Target, a putative beta-lactamase-inhibitor-like PepSY-like domain-containing protein from Brachyspira: MDILSSNNLPQKARNFIETYFSNYYLFKVTFNSSYSAVFKGGSSINFNTKGEWTSIIGNGNEIPFNIVEKLAEDNLIEKEIIKTIKDKYTSFNIYRIIKRKNKYEIEINNNIIIIDIEGNILKIKNV

Starting antibody Fv: VH: QVQLVQSGAEVKKPGASVKVSCKAFGYTFTDYGIHWVRQAPGQGLEWVGWIVPDIGFTNYAQKFQGRVTMTRDTSISTAYMELSRLRSDDTAVYYCARDSGDDGDADIWGQGTMVTVSS VL: DIQMTQSPSSVSASVGDRVTIACRASESYDFQVNWYQQRPGKAPQLLIYATDDLQSGVPSRFSGSGSGTDFTLTINSLQPEDFATYYCQQFHDGTLTFGGGTKLEIK

The site spans strand residues Asp2, Phe31, Tyr35 and Lys103 and the loops around Ser33, Thr49 and Lys101. At the start, VH covers Phe31 and the Thr49 loop, while VL reaches Asn32, Ser33 and the Lys101 region. Binder residues are marked VH or VL, unmarked ones belong to the target, and numbering is sequential along each chain. Every structure is computed, and every effect comes from comparing predicted interfaces rather than from measurement.

Q: In round 1, should VH Tyr32 to Leu, VH Asp54 to Gly and VH Gly101 to Met weaken binding relative to the start?

A: Yes, predicted binding is far worse, and the start remains the running best. No reliable pose emerges. Leucine cannot make the side-chain hydrogen bond that VH Tyr32 offers Lys50, though any of the edits may be responsible.

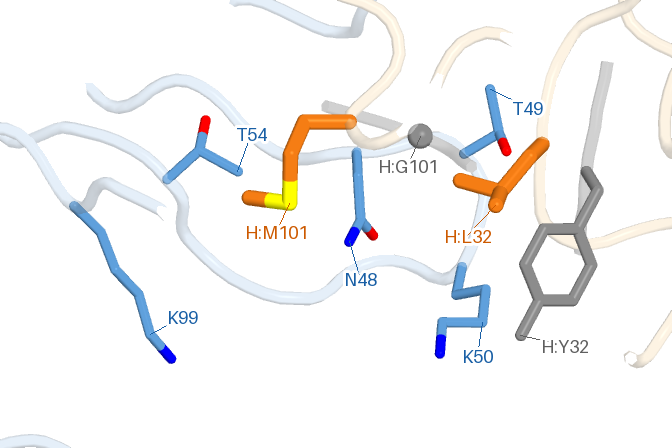
VH Gly101 to Met and VH Tyr32 to Leu near Thr49 and Lys50, with old side chains gray, new ones orange and target residues blue. The close-ups each come from a single predicted structure, whose polar contacts are dashed; the text counts only contacts that most of the models share.

Q: Do VH Val52 to Tyr, VH Ile55 to Trp and VL Asp93 to Thr tighten or loosen binding?

A: They are predicted to loosen it greatly, leaving the placement uncertain. Both original VH side chains rest on Phe31, so two bulky rings may crowd it. The hydrogen bond from VL Asp93 to Asn32 is also at risk.

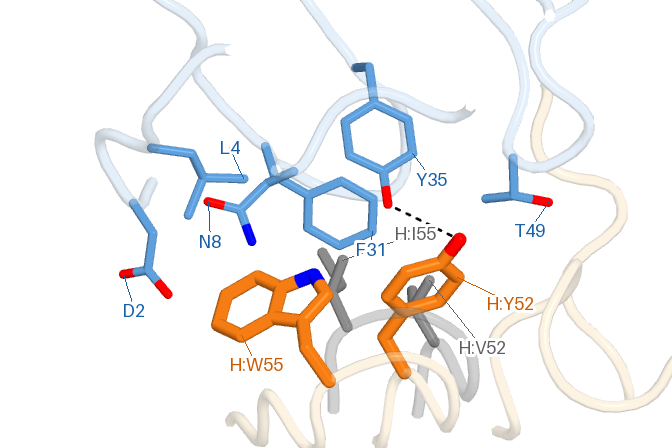
VH Ile55 to Trp and VH Val52 to Tyr near Phe31 and Tyr35.

Q: Are VH Ile55 to Leu, VH Asp102 to Gly and VL Gln55 to Glu an upgrade?

A: No, they are a large predicted downgrade, without a dependable pose. Of the original residues, only VH Ile55 makes substantial contact, with Phe31 and Tyr35. The contacts do not explain such a drop.

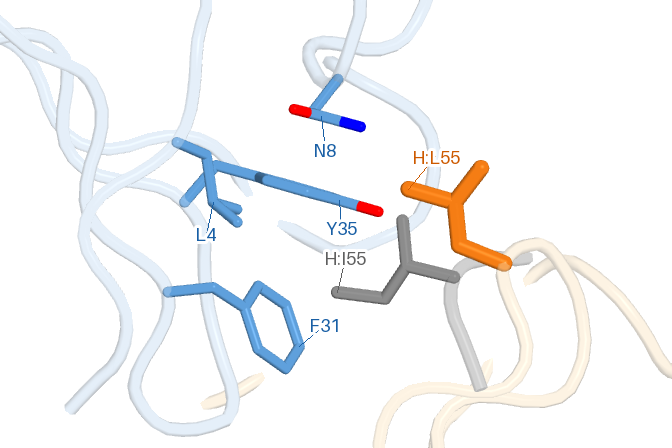
VH Ile55 to Leu near Leu4, Phe31 and Tyr35.

Q: Should a variant with VH Gly33 to Leu, VH Val52 to Phe and VH Asp102 to Gly bind worse than the running best?

A: No, it is predicted to bind better, and all three edits carry forward. VH Leu33 lies against Ser33 and Thr49, VH Phe52 adds Tyr35 and Thr49 to valine's Phe31 contact, and the VH Gly102 backbone hydrogen-bonds to Ser33. VH Gly101 gains a backbone bond with Thr49, while VH Asp31 loses one with Lys50 and VH Ile55 leaves Tyr35. Fuller packing and a closer loop probably help, but no edit can be credited alone.

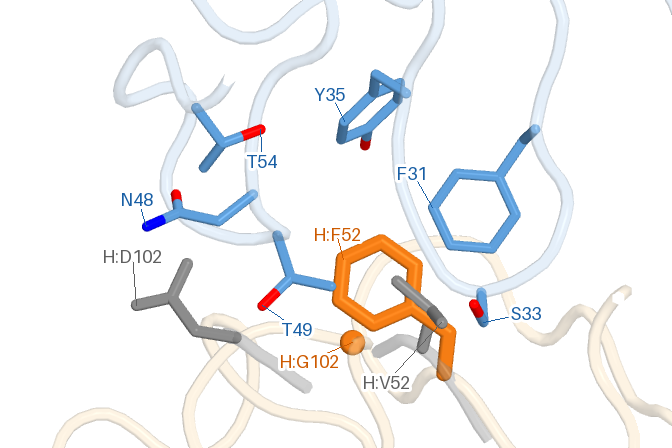
VH Val52 to Phe and VH Asp102 to Gly near Phe31, Ser33 and Thr49.

Q: Is binding tighter or looser with VH Asp31 to Asn, VH Phe52 to Met and VL Tyr49 to Phe?

A: Looser, as modelled. VH Asn31 keeps the old contacts, but VH Met52 misses Tyr35, and VL Phe49 lacks the hydroxyl that bonds to Asn102. VH Leu33 also shifts from Thr49 to Phe31. Any of these changes could matter.

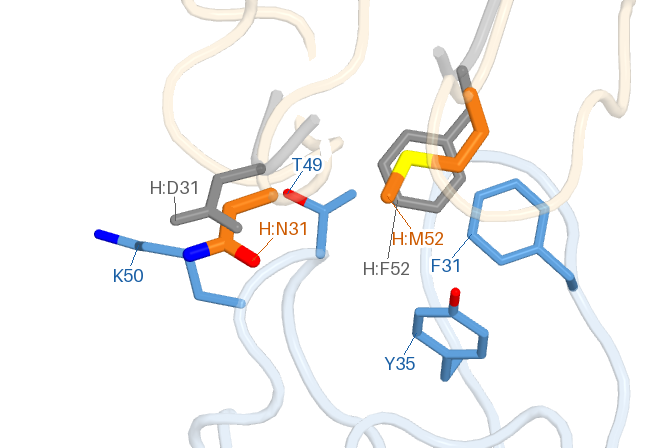
VH Phe52 to Met and VH Asp31 to Asn near Phe31, Tyr35 and Lys50.

Q: Do VH Leu33 to Gln and VL Phe91 to Asp improve on the running best?

A: No, computed binding is far worse, and the pose is unresolved. Both edits put polar groups where hydrophobic side chains meet Ser33, and burying such groups may be costly.

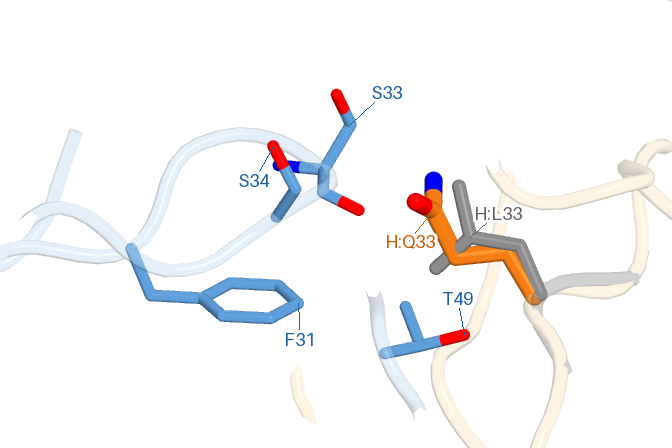
VH Leu33 to Gln near Ser33 and Thr49, with the variant laid onto the earlier pose.

Q: Should we expect weaker binding from VH Gly102 to Gln, VL Gln32 to Trp and VL Asp93 to Gln?

A: Yes, the prediction is worse. VH Gln102 reaches Thr54, VL Trp32 meets Arg100 and Lys103, and VH Ser100 bonds to Lys101. However, the VH loop's backbone bonds to Ser33 and Thr49 vanish, and VL Gln93 keeps only its backbone bond to Asn32. The losses apparently outweigh the gains.

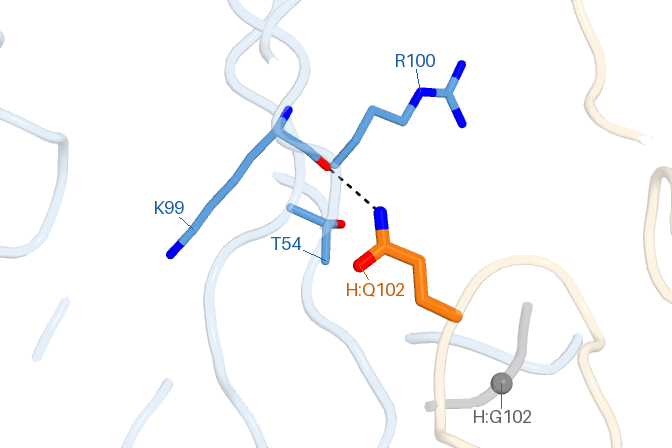
VH Gly102 to Gln near Thr54 and Arg100, with the old binder laid onto the new pose.

Q: Does the VH Asp54 to Lys variant bind more tightly or more loosely?

A: More tightly, by prediction, so it becomes the running best. Aspartate only grazes Tyr35, lysine merely brushes Pro10, Tyr35 and Thr49, and VH Ile55 loses its Phe31 packing. The gain belongs to this edit, but these contacts do not explain it.

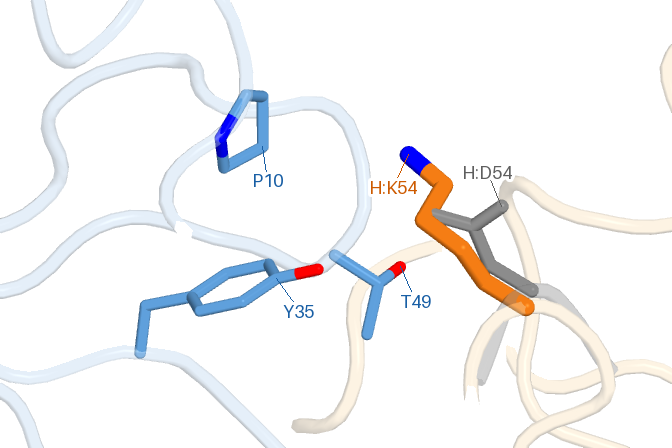
VH Asp54 to Lys near Pro10, Tyr35 and Thr49.

Q: Is VL Gly94 to Asp an upgrade?

A: No, it is a predicted downgrade. Where glycine skims Asn32, aspartate touches and hydrogen-bonds to both Asn32 and Ser33, but VL Asp93 loses a bond to Asn32. The neighbouring acids may compete, and drawing a charge out of water has a cost.

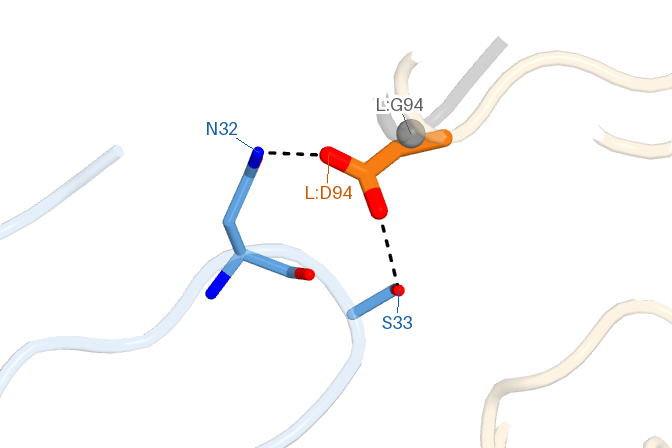
VL Gly94 to Asp near Asn32 and Ser33.

Q: Should VH Leu33 to Gln with VH Gly102 to Asp bind worse than the running best?

A: Yes, far worse in the prediction, with no trustworthy placement. The edits threaten leucine's packing against Ser33 and Thr49 and glycine's backbone bond to Ser33, and this round cannot separate the two.

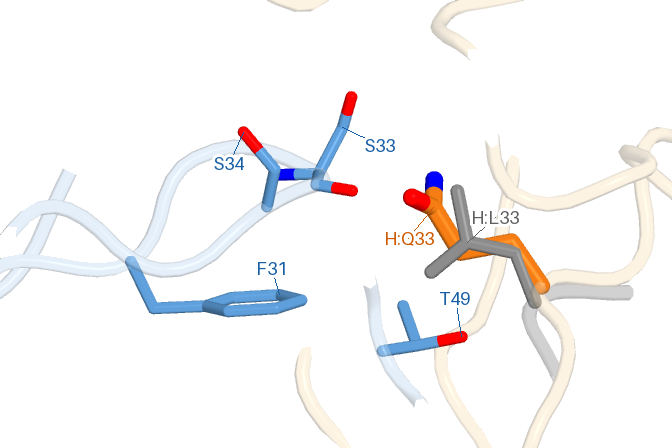
VH Leu33 to Gln near Phe31, Ser33 and Thr49.

Q: Do VH Gly102 to Phe and VL Asp93 to Lys tighten or loosen binding?

A: Neither; predicted binding is about the same, and the running best stays. VH Phe102 trades the Ser33 bond for packing against Arg100 and Lys101, and VL Lys93 holds Asn32 through its backbone. New salt bridges, from VH Asp103 to Arg100 and VL Asp30 to Arg96, may help balance the trade.

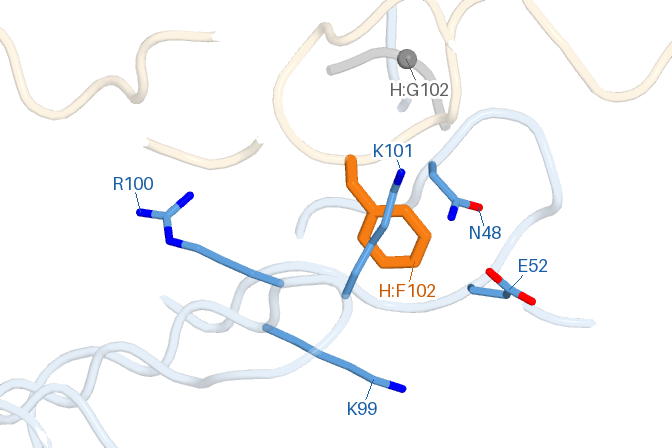
VH Gly102 to Phe near Arg100 and Lys101, with the old binder laid onto the new pose.

Q: Are VH Leu33 to Tyr and VH Gly101 to Phe a step up?

A: No, they are a large predicted step down, with no convincing pose. Both old residues contact Thr49, leucine by packing and glycine through its backbone, so there may be too little room for the rings.

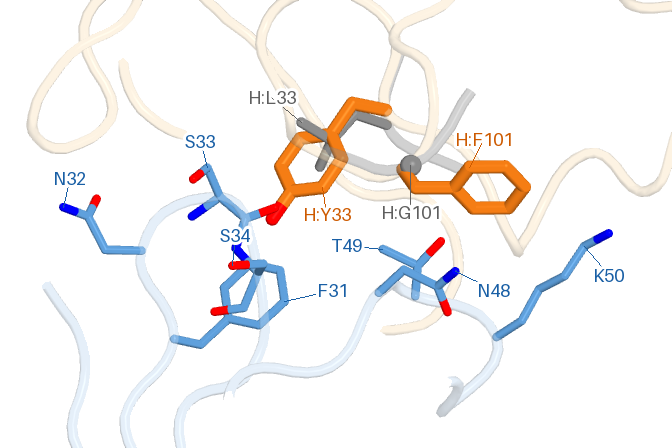
VH Leu33 to Tyr and VH Gly101 to Phe near Ser33, Asn48 and Thr49.

Q: Should VH Gly101 to Lys weaken binding?

A: Yes, modelled binding is worse. Lysine reaches Asn48, but the backbone bond with Thr49 goes, as does the contact between VH Leu33 and Thr49. This suggests that a long side chain here hinders close approach, consistent with the methionine and phenylalanine variants.

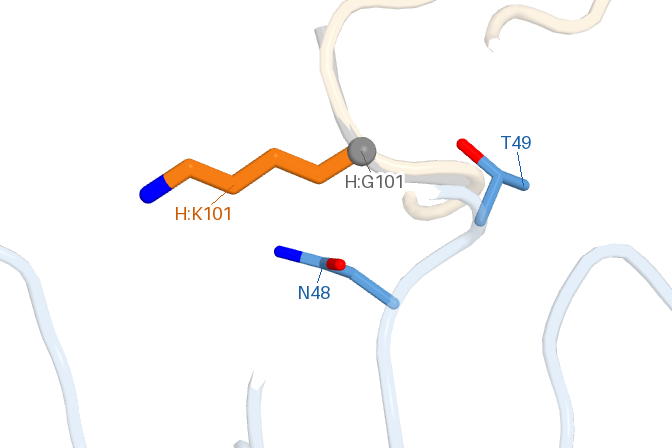
VH Gly101 to Lys near Asn48 and Thr49.

Q: Is binding tighter or looser with VH Ile55 to Leu and VH Phe57 to Leu?

A: Tighter, as computed, and both edits carry forward. VH Leu55 settles against Leu4, which isoleucine only skims. VH Leu57 gives up Leu4 but keeps Asp2 and Phe31, and VH Leu33 gains Phe31. The leucines may fit this patch better together. VH Leu55 also appears in round 3, so a losing combination need not condemn each member.

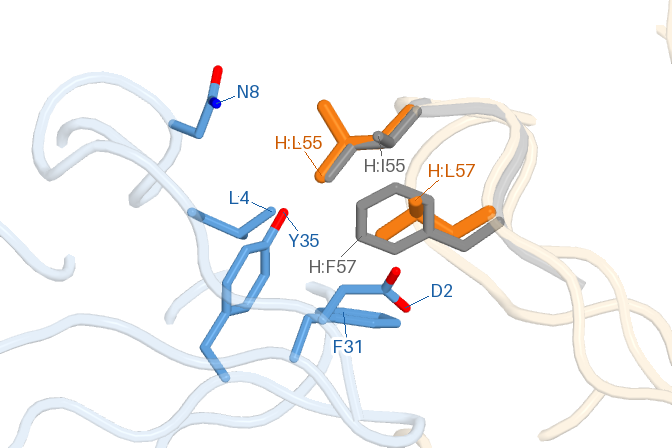
VH Phe57 to Leu and VH Ile55 to Leu near Asp2, Leu4 and Phe31.

Q: Are VH Lys54 to Val, VL Tyr49 to Trp and VL Gly94 to Thr an upgrade?

A: No, they are a large predicted downgrade. VH Val54 stays peripheral, VL Trp49 keeps Lys101, VL Thr94 presses on Asn32 and Ser33, and VH Trp50 gains Asn32. Yet VL Asp53 loses its Lys103 salt bridge, VL Asp93 its backbone bond to Asn32, and VH Leu33 its Phe31 contact. These losses and the removal of VH Lys54 may all contribute.

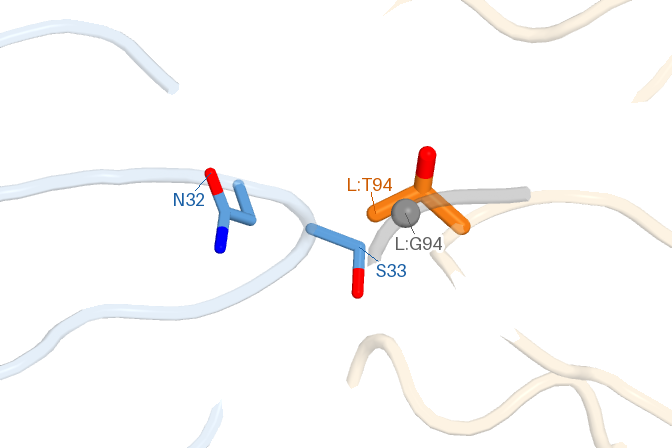
VL Gly94 to Thr near Asn32 and Ser33.

The overall best comes from round 14 and is predicted to bind far better than the start. It carries VH Leu33, VH Phe52, VH Lys54, VH Leu55, VH Leu57 and VH Gly102, with VL unchanged.

Its sequence: VH: QVQLVQSGAEVKKPGASVKVSCKAFGYTFTDYLIHWVRQAPGQGLEWVGWIFPKLGLTNYAQKFQGRVTMTRDTSISTAYMELSRLRSDDTAVYYCARDSGGDGDADIWGQGTMVTVSS VL: DIQMTQSPSSVSASVGDRVTIACRASESYDFQVNWYQQRPGKAPQLLIYATDDLQSGVPSRFSGSGSGTDFTLTINSLQPEDFATYYCQQFHDGTLTFGGGTKLEIK

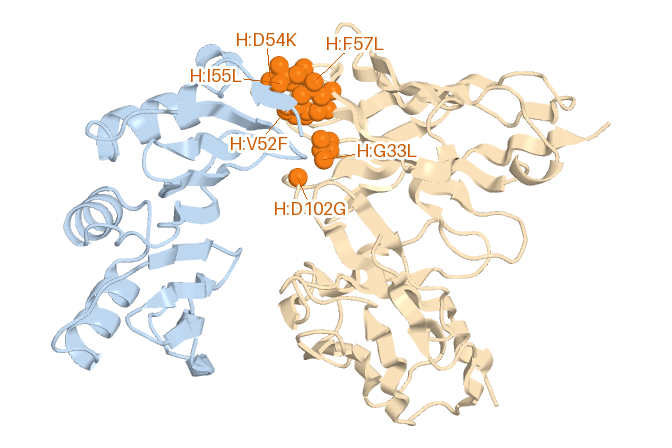
The whole final complex, target pale blue and binder pale orange, with side chains that differ from the start as orange spheres.

For this target, the predictions favor hydrophobic cover over Leu4, Phe31, Tyr35 and Thr49, with aromatics at VH 50 and 52 and leucines at VH 33, 55 and 57. At the rim, they prefer lysine to aspartate at VH 54. They favor glycine at VH 101, whose backbone bonds to Thr49. Glycine also suits VH 102, although a variant containing phenylalanine there holds level.

Around this core, the favored design keeps VH Asp31 and VH Tyr32 against Lys50, VL Tyr49 against Lys101, VL Phe91 against Ser33, VL Asp93 bonded to Asn32, and acids at VL 52 and 53 paired with Lys103. The predictions discourage long side chains at VH 101 and aspartate at VL 94. On the weaker evidence of combined edits, they also discourage threonine at VL 94 and glutamine or tyrosine at VH 33. Added contacts often fail to pay when they displace hydrogen bonds to the Asn32 and Thr49 loops.